Substitutions in a nanobody modelled against N-(5'-phosphoribosyl)anthranilate isomerase

The target was N-(5'-phosphoribosyl)anthranilate isomerase from Roseobacteraceae, possibly a single domain of it.

Target sequence: MEHKTDFHEARSRGHAWQARFFAAMASRRCKVLRCAKQDAERELGYEALHAAVKARRFHLVECGDQYVIICDSNQVRVHH

Starting nanobody, numbered sequentially along the chain: QVQLQESGGGSVQAGGSLKLSCAASGRISSDYSMGWFRQAPGQDREFVATIFSSGGTYYADSVKGRFTISRDNAKNTGYLQMNSLKPEDTAVYYCAAEEFKYVDLNGPPDYWGQGTQVTVSS

The predicted pose of the binder on its target:
């Protein structure tokens, strides 16, 4: 596997990021997705991100500089 | 563990066509995306196209209208039809696949092939 820096640069912002994100949102197998807030804002925008997550009834969580999407419509319960 | 094997690369003159194939083998689910990236010497790897298990597609602007991605789910094989090839399309083409169970967009797709060379001469 190529080193992480090459792939980040090579994943060509825009189309590659969006393709992977929307493929995950369309997948019946998605359980969890993580992405950097900065990448999501630049490549898609918050409103489109939020709308996609809401349309699937998933949960959008912020943690530090990351978004985490829990690909499940059941109630989230935080133990810490 | 999933293996991806590309085939169909080669040399053609500008304006020509090539069709790449990517066969997936091993333990892969039925719900995965398959896509193509390319890397020219001295350049970063760039996205070319992807196709979802549902049939949805995404293309880079530089190949829209010239390249067509497709897949045969029964054979776990994806295809990239490349028409109207230009010298700028010269690169090593890599197949990639992602199963989207636990997705980390900070990192690369789950599986990669070894690459196949495409050379387009003037």
């Amino acid at each position: 596997m190529e080193h992480k820096t090459d792939f980040h640069e090579a994943r060509s912002r825009g189309h590659a990021w969006q393709a992977r994100f929307f493929a995950a949102m369309a997948s019946r197998r998605c359980k969890v997705l993580r992405c950097a807030k900065q990448d999501a804002e630049r490549e898609l925008g918050y409103e489109a991100l939020h709308a996609a997550v809401k349309a699937r009834r998933f949960h959008l969580v912020e943690c530090g500089d990351q978004y985490v999407i829990i690909c499940d419509s059941n109630q989230v319960r935080v133990h810490h | 563990q999933v293996q991806l094997q590309e085939s169909g690369g080669g040399s053609v003159q500008a304006g020509g066509s090539l069709k790449l194939s990517c066969a997936a083998s091993g333990r892969i689910s039925s719900d995965y995306s398959m896509g193509w990236f390319r890397q020219a010497p001295g350049q970063d790897r760039e996205f070319v196209a992807t196709i979802f298990s549902s049939g949805g597609t995404y293309y880079a602007d530089s190949v829209k209208g010239r390249f067509t991605i497709s897949r045969d789910n029964a054979k776990n094989t994806g295809y990239l039809q490349m028409n109207s090839l230009k010298p700028e399309d010269t690169a090593v083409y890599y197949c990639a696949a992602e199963e989207f169970k636990y997705v980390d967009l900070n990192g690369p797709p789950d599986y990669w092939g070894q690459g196949t060379q495409v050379t387009v001469s003037s």

All structures and binding outcomes described here were predicted by computation, and none was measured.

Trial 1 introduced Y102V in CDR3, where the binder's tyrosine had rested against target Lys31. Computed binding fell sharply from that of the starting design, which remained the running best. The variant could not be placed reliably on the target, so its contacts were unknown. A short, branched valine may have been unable to cover the long lysine side chain as an aromatic ring could.

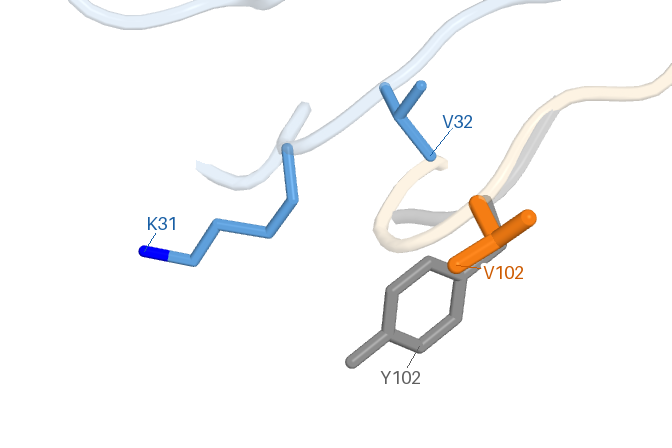
Y102V beside target Lys31 and Val32, with the old side chain in gray, the new one in orange and target residues in blue. Here and below, any dashes link polar atoms that lie close in one sampled model; the text goes by what most predictions agree on, which may be fewer bonds.

Trial 2 combined L105W/G107Q in CDR3. Binder Leu105 had nestled among target Trp17, Arg20, Phe21, Leu33 and Cys35 and formed a backbone hydrogen bond with Arg34, while the backbone of binder Gly107 bonded to target Arg20. The pair underperformed badly in silico and was discarded. Again no trustworthy complex emerged. Tryptophan may have overfilled the pocket, or the loop may have needed glycine's flexibility.

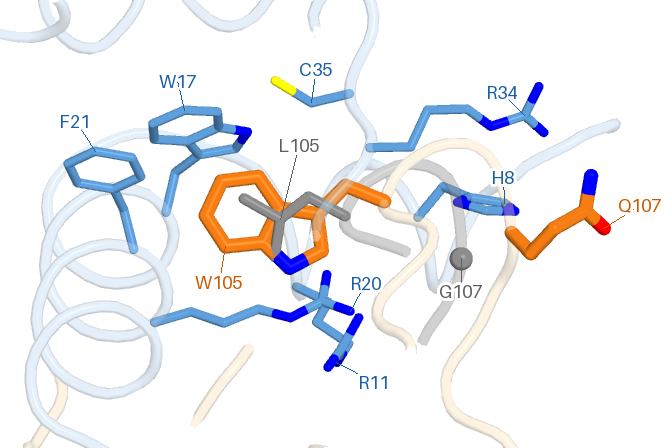
L105W/G107Q with target residues including Trp17, Arg20, Phe21 and Cys35.

Trial 3 made the CDR3 charge reversal K101E. The binder's lysine had formed backbone hydrogen bonds with target Lys31 and Val32 and lain against Lys31. Computed binding went up, and the variant became the running best. Glutamate kept those contacts and added a salt bridge to target Lys31, while binder Asn106 gained contact with target Cys35. Replacing neighbouring positive charges with an attractive pair was the likely benefit.

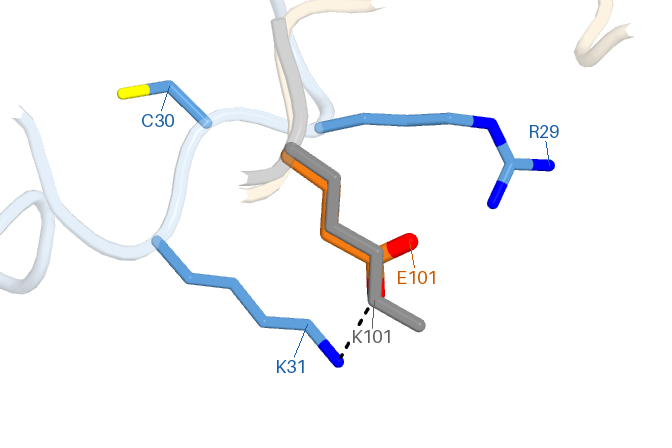
K101E beside target Arg29, Cys30 and Lys31.

Trial 4 tested Y58L in CDR2, where the binder's tyrosine touched Ala19 of the target helix. The result was about level with the running best by the score, and tyrosine was retained. Leucine touched the same alanine, suggesting that this small hydrophobic contact did not require a ring.

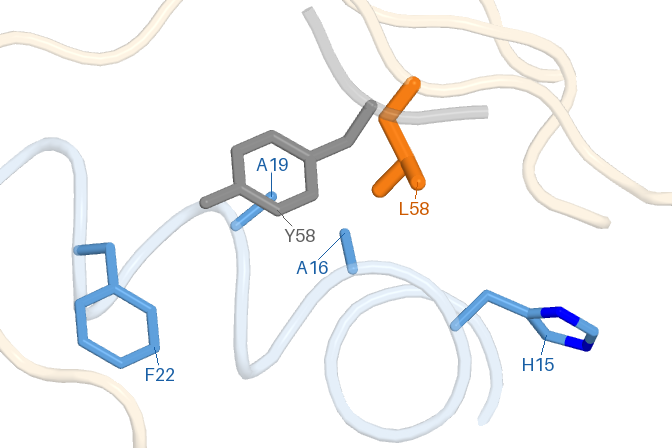
Y58L near target His15, Ala16, Ala19 and Phe22.

Trial 5 paired E98D/F100S in CDR3. Binder Glu98 had formed a salt bridge with target Arg20, and binder Phe100 had covered target Ala23, Ala24 and Ser27, with a backbone hydrogen bond to Cys30. The combination was predicted to boost binding greatly, and both substitutions were carried forward. Aspartate preserved the salt bridge, whereas serine only grazed target Ser27 and Arg29 to Lys31. Binder Asp31 gained a hydrogen bond to the target Arg29 backbone, and binder Phe47 and Phe52 gained contacts with target Ala19 and Phe22, respectively. Losing a bulky ring or shortening the acid may have let the binder settle better, but their contributions could not be separated.

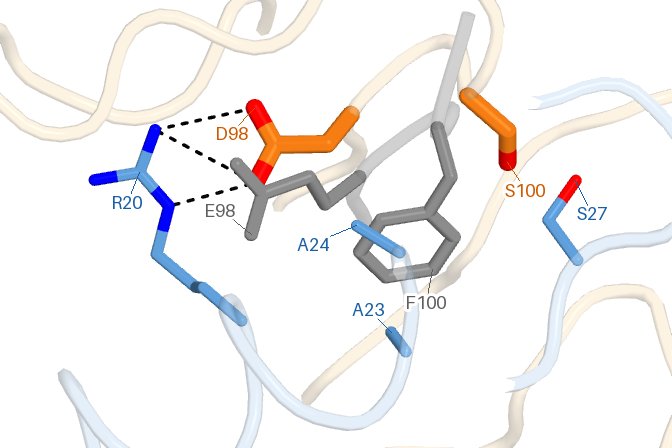
E98D/F100S with target Arg20, Ala23, Ala24 and Ser27.

Trial 6 placed I28T in CDR1, at a binder position without persistent target contact. Computed binding went down, so isoleucine stayed. Threonine made no lasting contact either, and the interface offered no explanation for the loss.

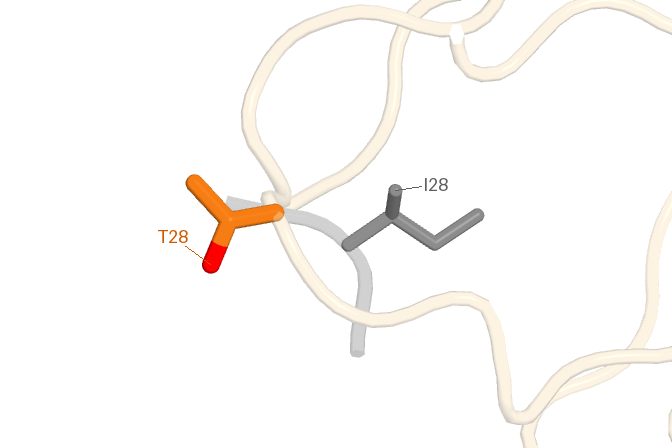
I28T, with the old binder overlaid on the new pose and no target residue near enough to be drawn.

Trial 7 combined Y102V/N106D. Binder Tyr102 had leaned on target Lys31, and binder Asn106 had touched target Cys35 and hydrogen-bonded to Gln66 and the Ala36 backbone. The variant was far inferior to the running best by the score and was dropped. Valine merely brushed target Val32, and aspartate kept the hydrogen bonds but lay near the like charge of target Asp39. Repulsion may have contributed, although Y102V alone had already caused a large predicted loss in the starting design.

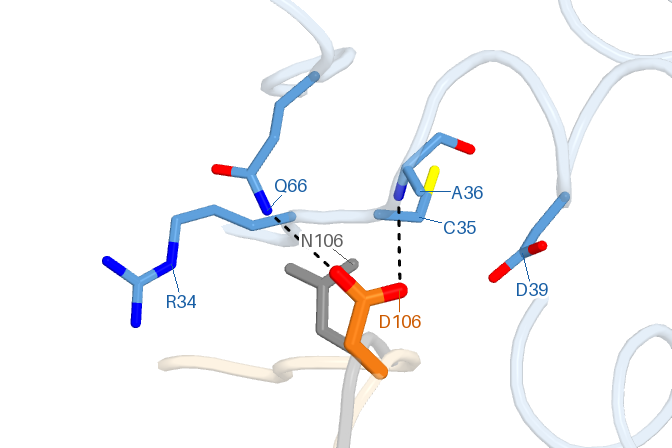
N106D among target Arg34, Cys35, Ala36, Asp39 and Gln66.

Trial 8 introduced F52L in CDR2, where the binder's phenylalanine spanned Phe22, Ala23 and Ala26 of the target helix. This was predicted to diminish binding severely and was not adopted. Leucine reached only target Ala23, and binder Tyr58 lost the contacts it had by then acquired with target His15 and Gln18. The broad ring probably both covered this hydrophobic patch and steadied neighbouring contacts.

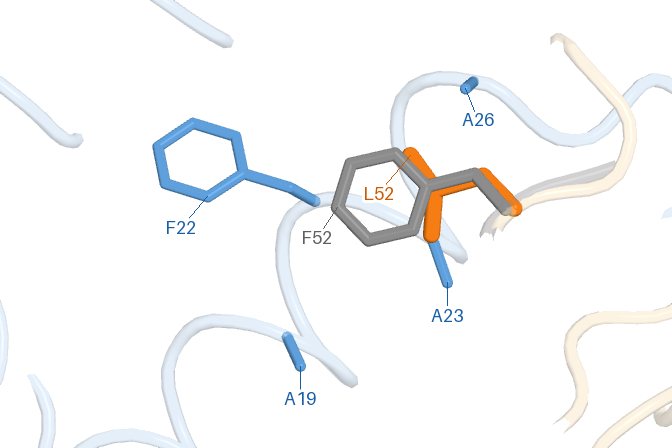
F52L near target Ala19, Phe22, Ala23 and Ala26, with the old binder overlaid on the new pose.

Trial 9 made S100L, replacing the binder serine that skimmed target Ser27 and Arg29 to Lys31. The variant outperformed the running best in silico and took its place. Leucine settled against target Ala23 and Ser27, and binder Tyr58 exchanged its contact with target His15 for one with Gly14. Leucine plausibly restored nonpolar packing at the end of the helix without the bulk of the original phenylalanine.

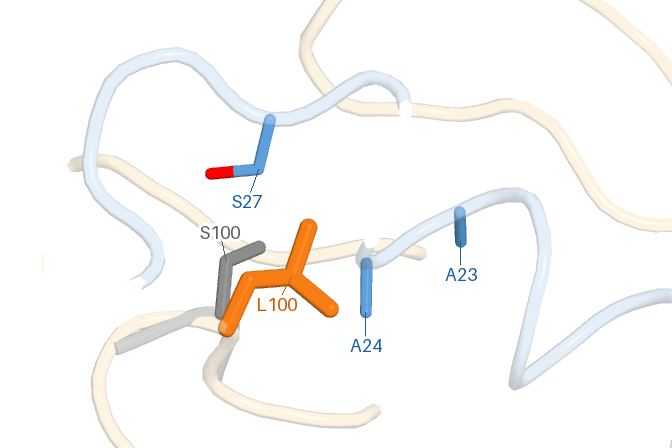
S100L beside target Ala23, Ala24 and Ser27.

Trial 10 tested D98Q/E101D, altering the binder acids that formed salt bridges with target Arg20 and Lys31, respectively. Computed binding went down, and neither substitution was kept. Glutamine offered Arg20 only a neutral hydrogen bond, while Asp101 retained its backbone bonds but lost both the packing and the salt bridge with Lys31. Either lost ion pair could have been responsible; at position 101, aspartate appeared too short.

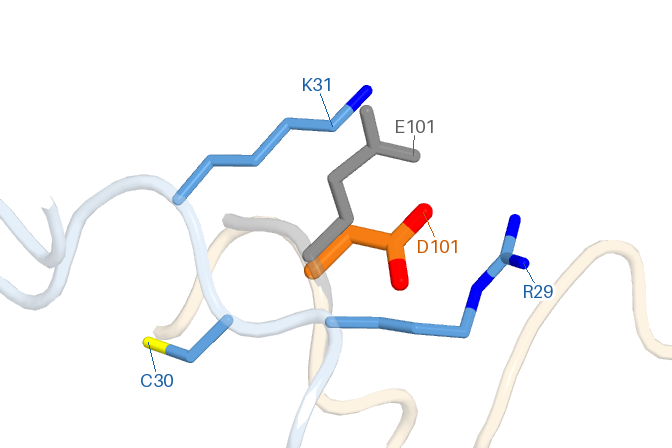
E101D beside target Arg29, Cys30 and Lys31.

Trial 11 joined F52K/Y102W. Binder Phe52 had covered target Phe22, Ala23 and Ala26, and binder Tyr102 now lay against target Lys31 and Val32. The pair fell far below the running best by the score and was set aside. Tryptophan kept the tyrosine's partners, but lysine touched only target Ala23, and binder Asp31 and Tyr58 also lost contacts. The resemblance to F52L pointed toward the missing phenylalanine ring, though tryptophan was not assessed alone.

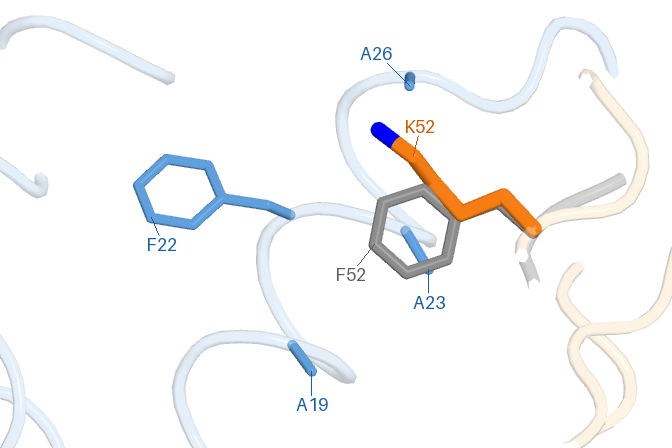
F52K near target Ala19, Phe22, Ala23 and Ala26.

Trial 12 applied D98G/L100T to the binder's salt bridge with target Arg20 and its packing against target Ala23 and Ser27. Computed binding dropped steeply, leaving the running best unchanged. Glycine had no stable target contact, and threonine touched and hydrogen-bonded to Ser27 but no longer reached Ala23. That polar contact probably could not offset the combined loss of charge pairing and nonpolar packing.

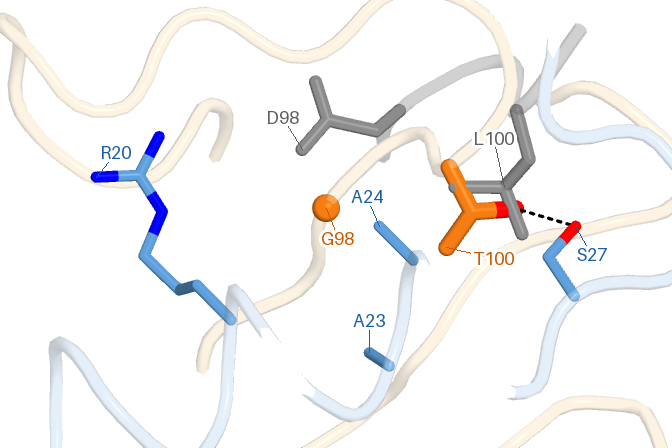
D98G/L100T with target Arg20, Ala23, Ala24 and Ser27.

Trial 13 made D31N in CDR1. The binder's aspartate had hydrogen-bonded to target Ser27 and the Arg29 backbone and rested against Arg29. Predicted binding was essentially unchanged, and aspartate was kept. Asparagine lost the bond to the backbone but held the other contacts, while binder Ser30 gained a hydrogen bond to target Arg29. A negative charge therefore seemed dispensable here.

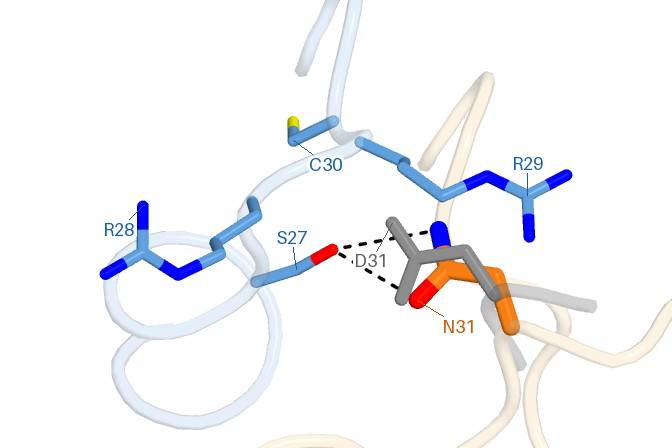
D31N along the target loop from Ser27 to Cys30.

Trial 14 introduced L105P, replacing the binder leucine that filled the pocket of target Trp17, Arg20, Phe21, Leu33 and Cys35 and bonded to the Arg34 backbone. It underperformed by a wide margin in silico and was rejected. Proline, which has no amide hydrogen to donate, lost the backbone bond and touched only Trp17 and Leu33. Binder Asp104 also lost its salt bridge to target Arg34, and binder Asn106 its bond to target Gln66. Both pocket filling and strand pairing had probably been disrupted.

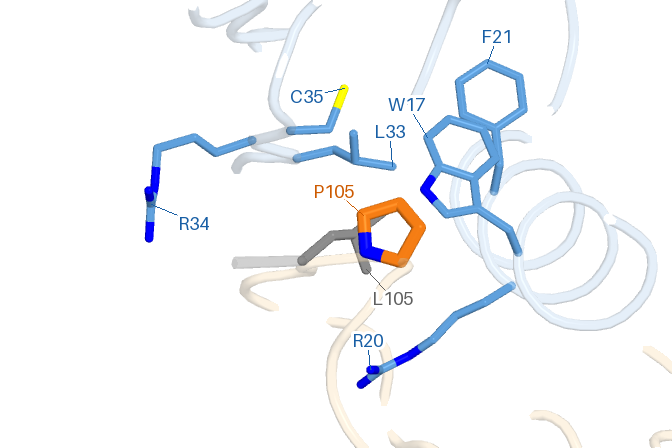
L105P among target Trp17, Arg20, Phe21 and Leu33 to Cys35.

Trial 15 tested S54Q in CDR2, where the binder's serine scarcely reached target Ala26. Computed binding held roughly steady, so the substitution was not carried forward. Glutamine extended to target Arg28, lying against it and forming a hydrogen bond. Such a peripheral contact may have been worth little because it competed with water.

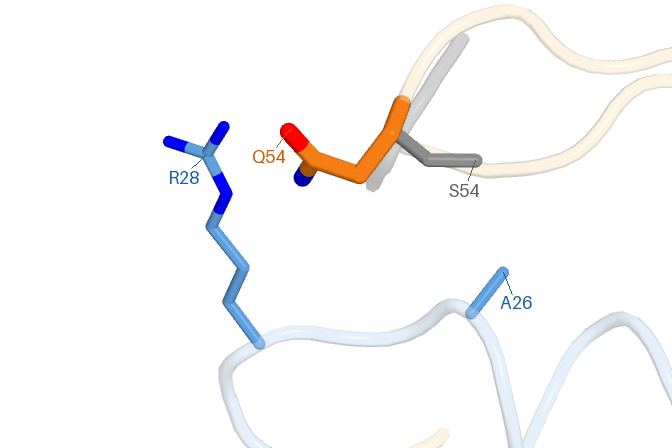
S54Q near target Ala26 and Arg28.

Trial 16 combined S54A/L100I. Binder Ser54 had glanced off target Ala26, and binder Leu100 had contacted target Ala23 and Ser27. The pair was predicted to diminish binding greatly and was discarded. Alanine made no sustained contact, while isoleucine added target Ala24 and Cys30 to leucine's partners and binder Val103 lost its contact with Ala24. Branching close to the backbone, shared with the threonine of trial 12, may have fitted poorly at position 100, but neither residue was tested alone.

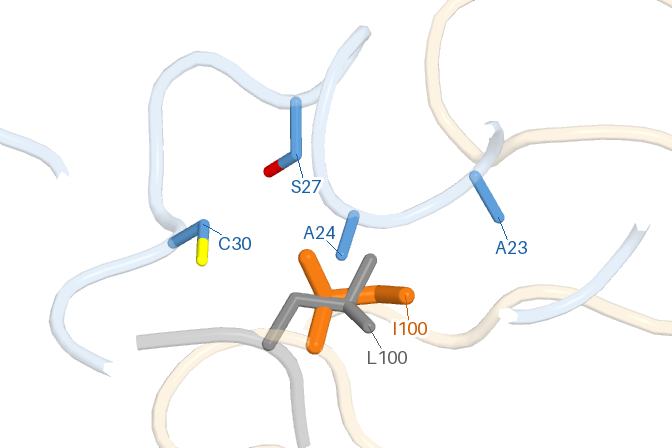
L100I beside target Ala23, Ala24, Ser27 and Cys30.

Trial 17 paired D104N/P109I in CDR3. Binder Asp104 had formed a salt bridge with target Arg34, and binder Pro109 had rested on target Arg20. The variant roughly matched the running best in silico and did not replace it. Isoleucine maintained the Arg20 contact, whereas asparagine only lightly touched the two arginines. This salt bridge seemed to matter little, unless isoleucine compensated for its loss.

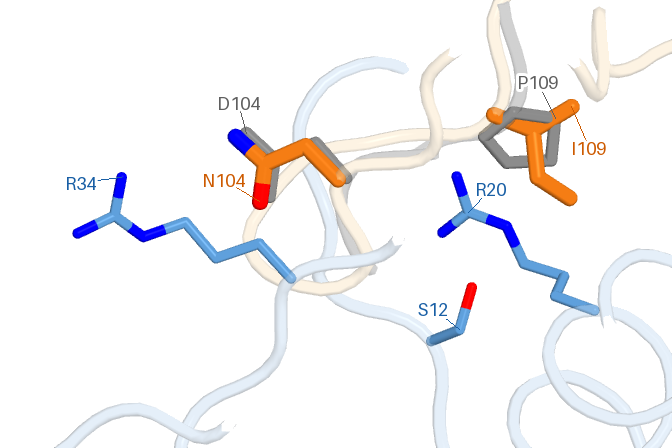
D104N/P109I with target Ser12, Arg20 and Arg34, the old binder overlaid on the new pose.

Trial 18 introduced N106Y/P108Y in CDR3. Binder Asn106 had touched target Cys35 and hydrogen-bonded to Gln66 and the Ala36 backbone, and the backbone of binder Pro108 had bonded to target Arg20. The variant was inferior by the score and was not kept. Tyr106 spread over target Arg34 to Ala36 and Gln66 without the asparagine's hydrogen bonds, while Tyr108 kept its backbone bond and reached target His8. The added surface may not have repaid the lost bonds or the loss of proline's rigidity.

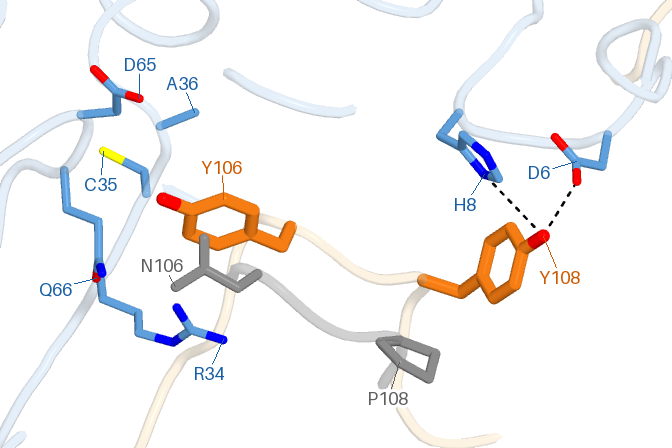
N106Y/P108Y with target residues including His8, Arg34, Ala36 and Gln66.

The overall best design came from trial 9 and carried E98D/F100L/K101E relative to the start. It was far superior to the starting nanobody by the score, and its interface was predicted with confidence.

Final sequence: QVQLQESGGGSVQAGGSLKLSCAASGRISSDYSMGWFRQAPGQDREFVATIFSSGGTYYADSVKGRFTISRDNAKNTGYLQMNSLKPEDTAVYYCAADELEYVDLNGPPDYWGQGTQVTVSS

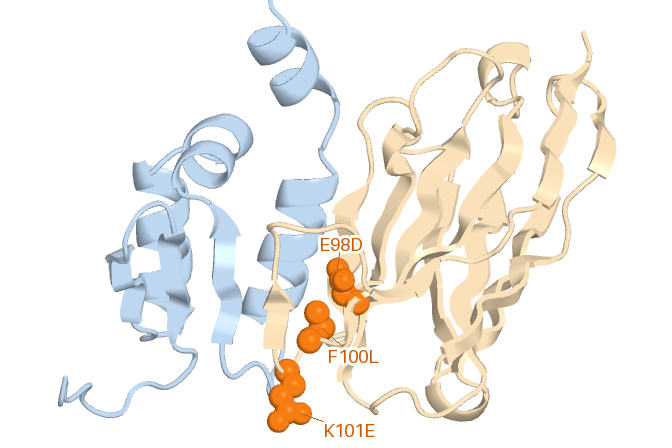
The final complex, with the target in pale blue, the binder in pale orange and side chains differing from the start as orange spheres.

Overall, the predictions favored a binder whose CDR3 paired backbone to backbone with target Lys31 to Arg34 through positions 101, 103 and 105, with Leu105 filling the pocket beside target Trp17 and Phe21. On the target helix they favored phenylalanine at binder position 52 and leucine at 100, with framework Phe37 and Phe47 covering the region around target Ala16. The target's positive charges were best met by binder Asp98 at Arg20 and the longer Glu101 at Lys31. Tyrosine at binder position 102 and a neutral, hydrogen-bonding asparagine at 106 completed the preferred set, while positions 31, 54, 58, 104 and 109 tolerated some change.

The predictions disfavored lysine at binder position 101, valine at 102, proline at 105, threonine at 28 and loss of the ring at 52. Less certainly, since these changes came only in pairs, they argued against removing the acid at 98, shortening the one at 101, placing isoleucine or threonine at 100, adding an acid at 106 near target Asp39, or crowding positions 105 to 108 with large side chains.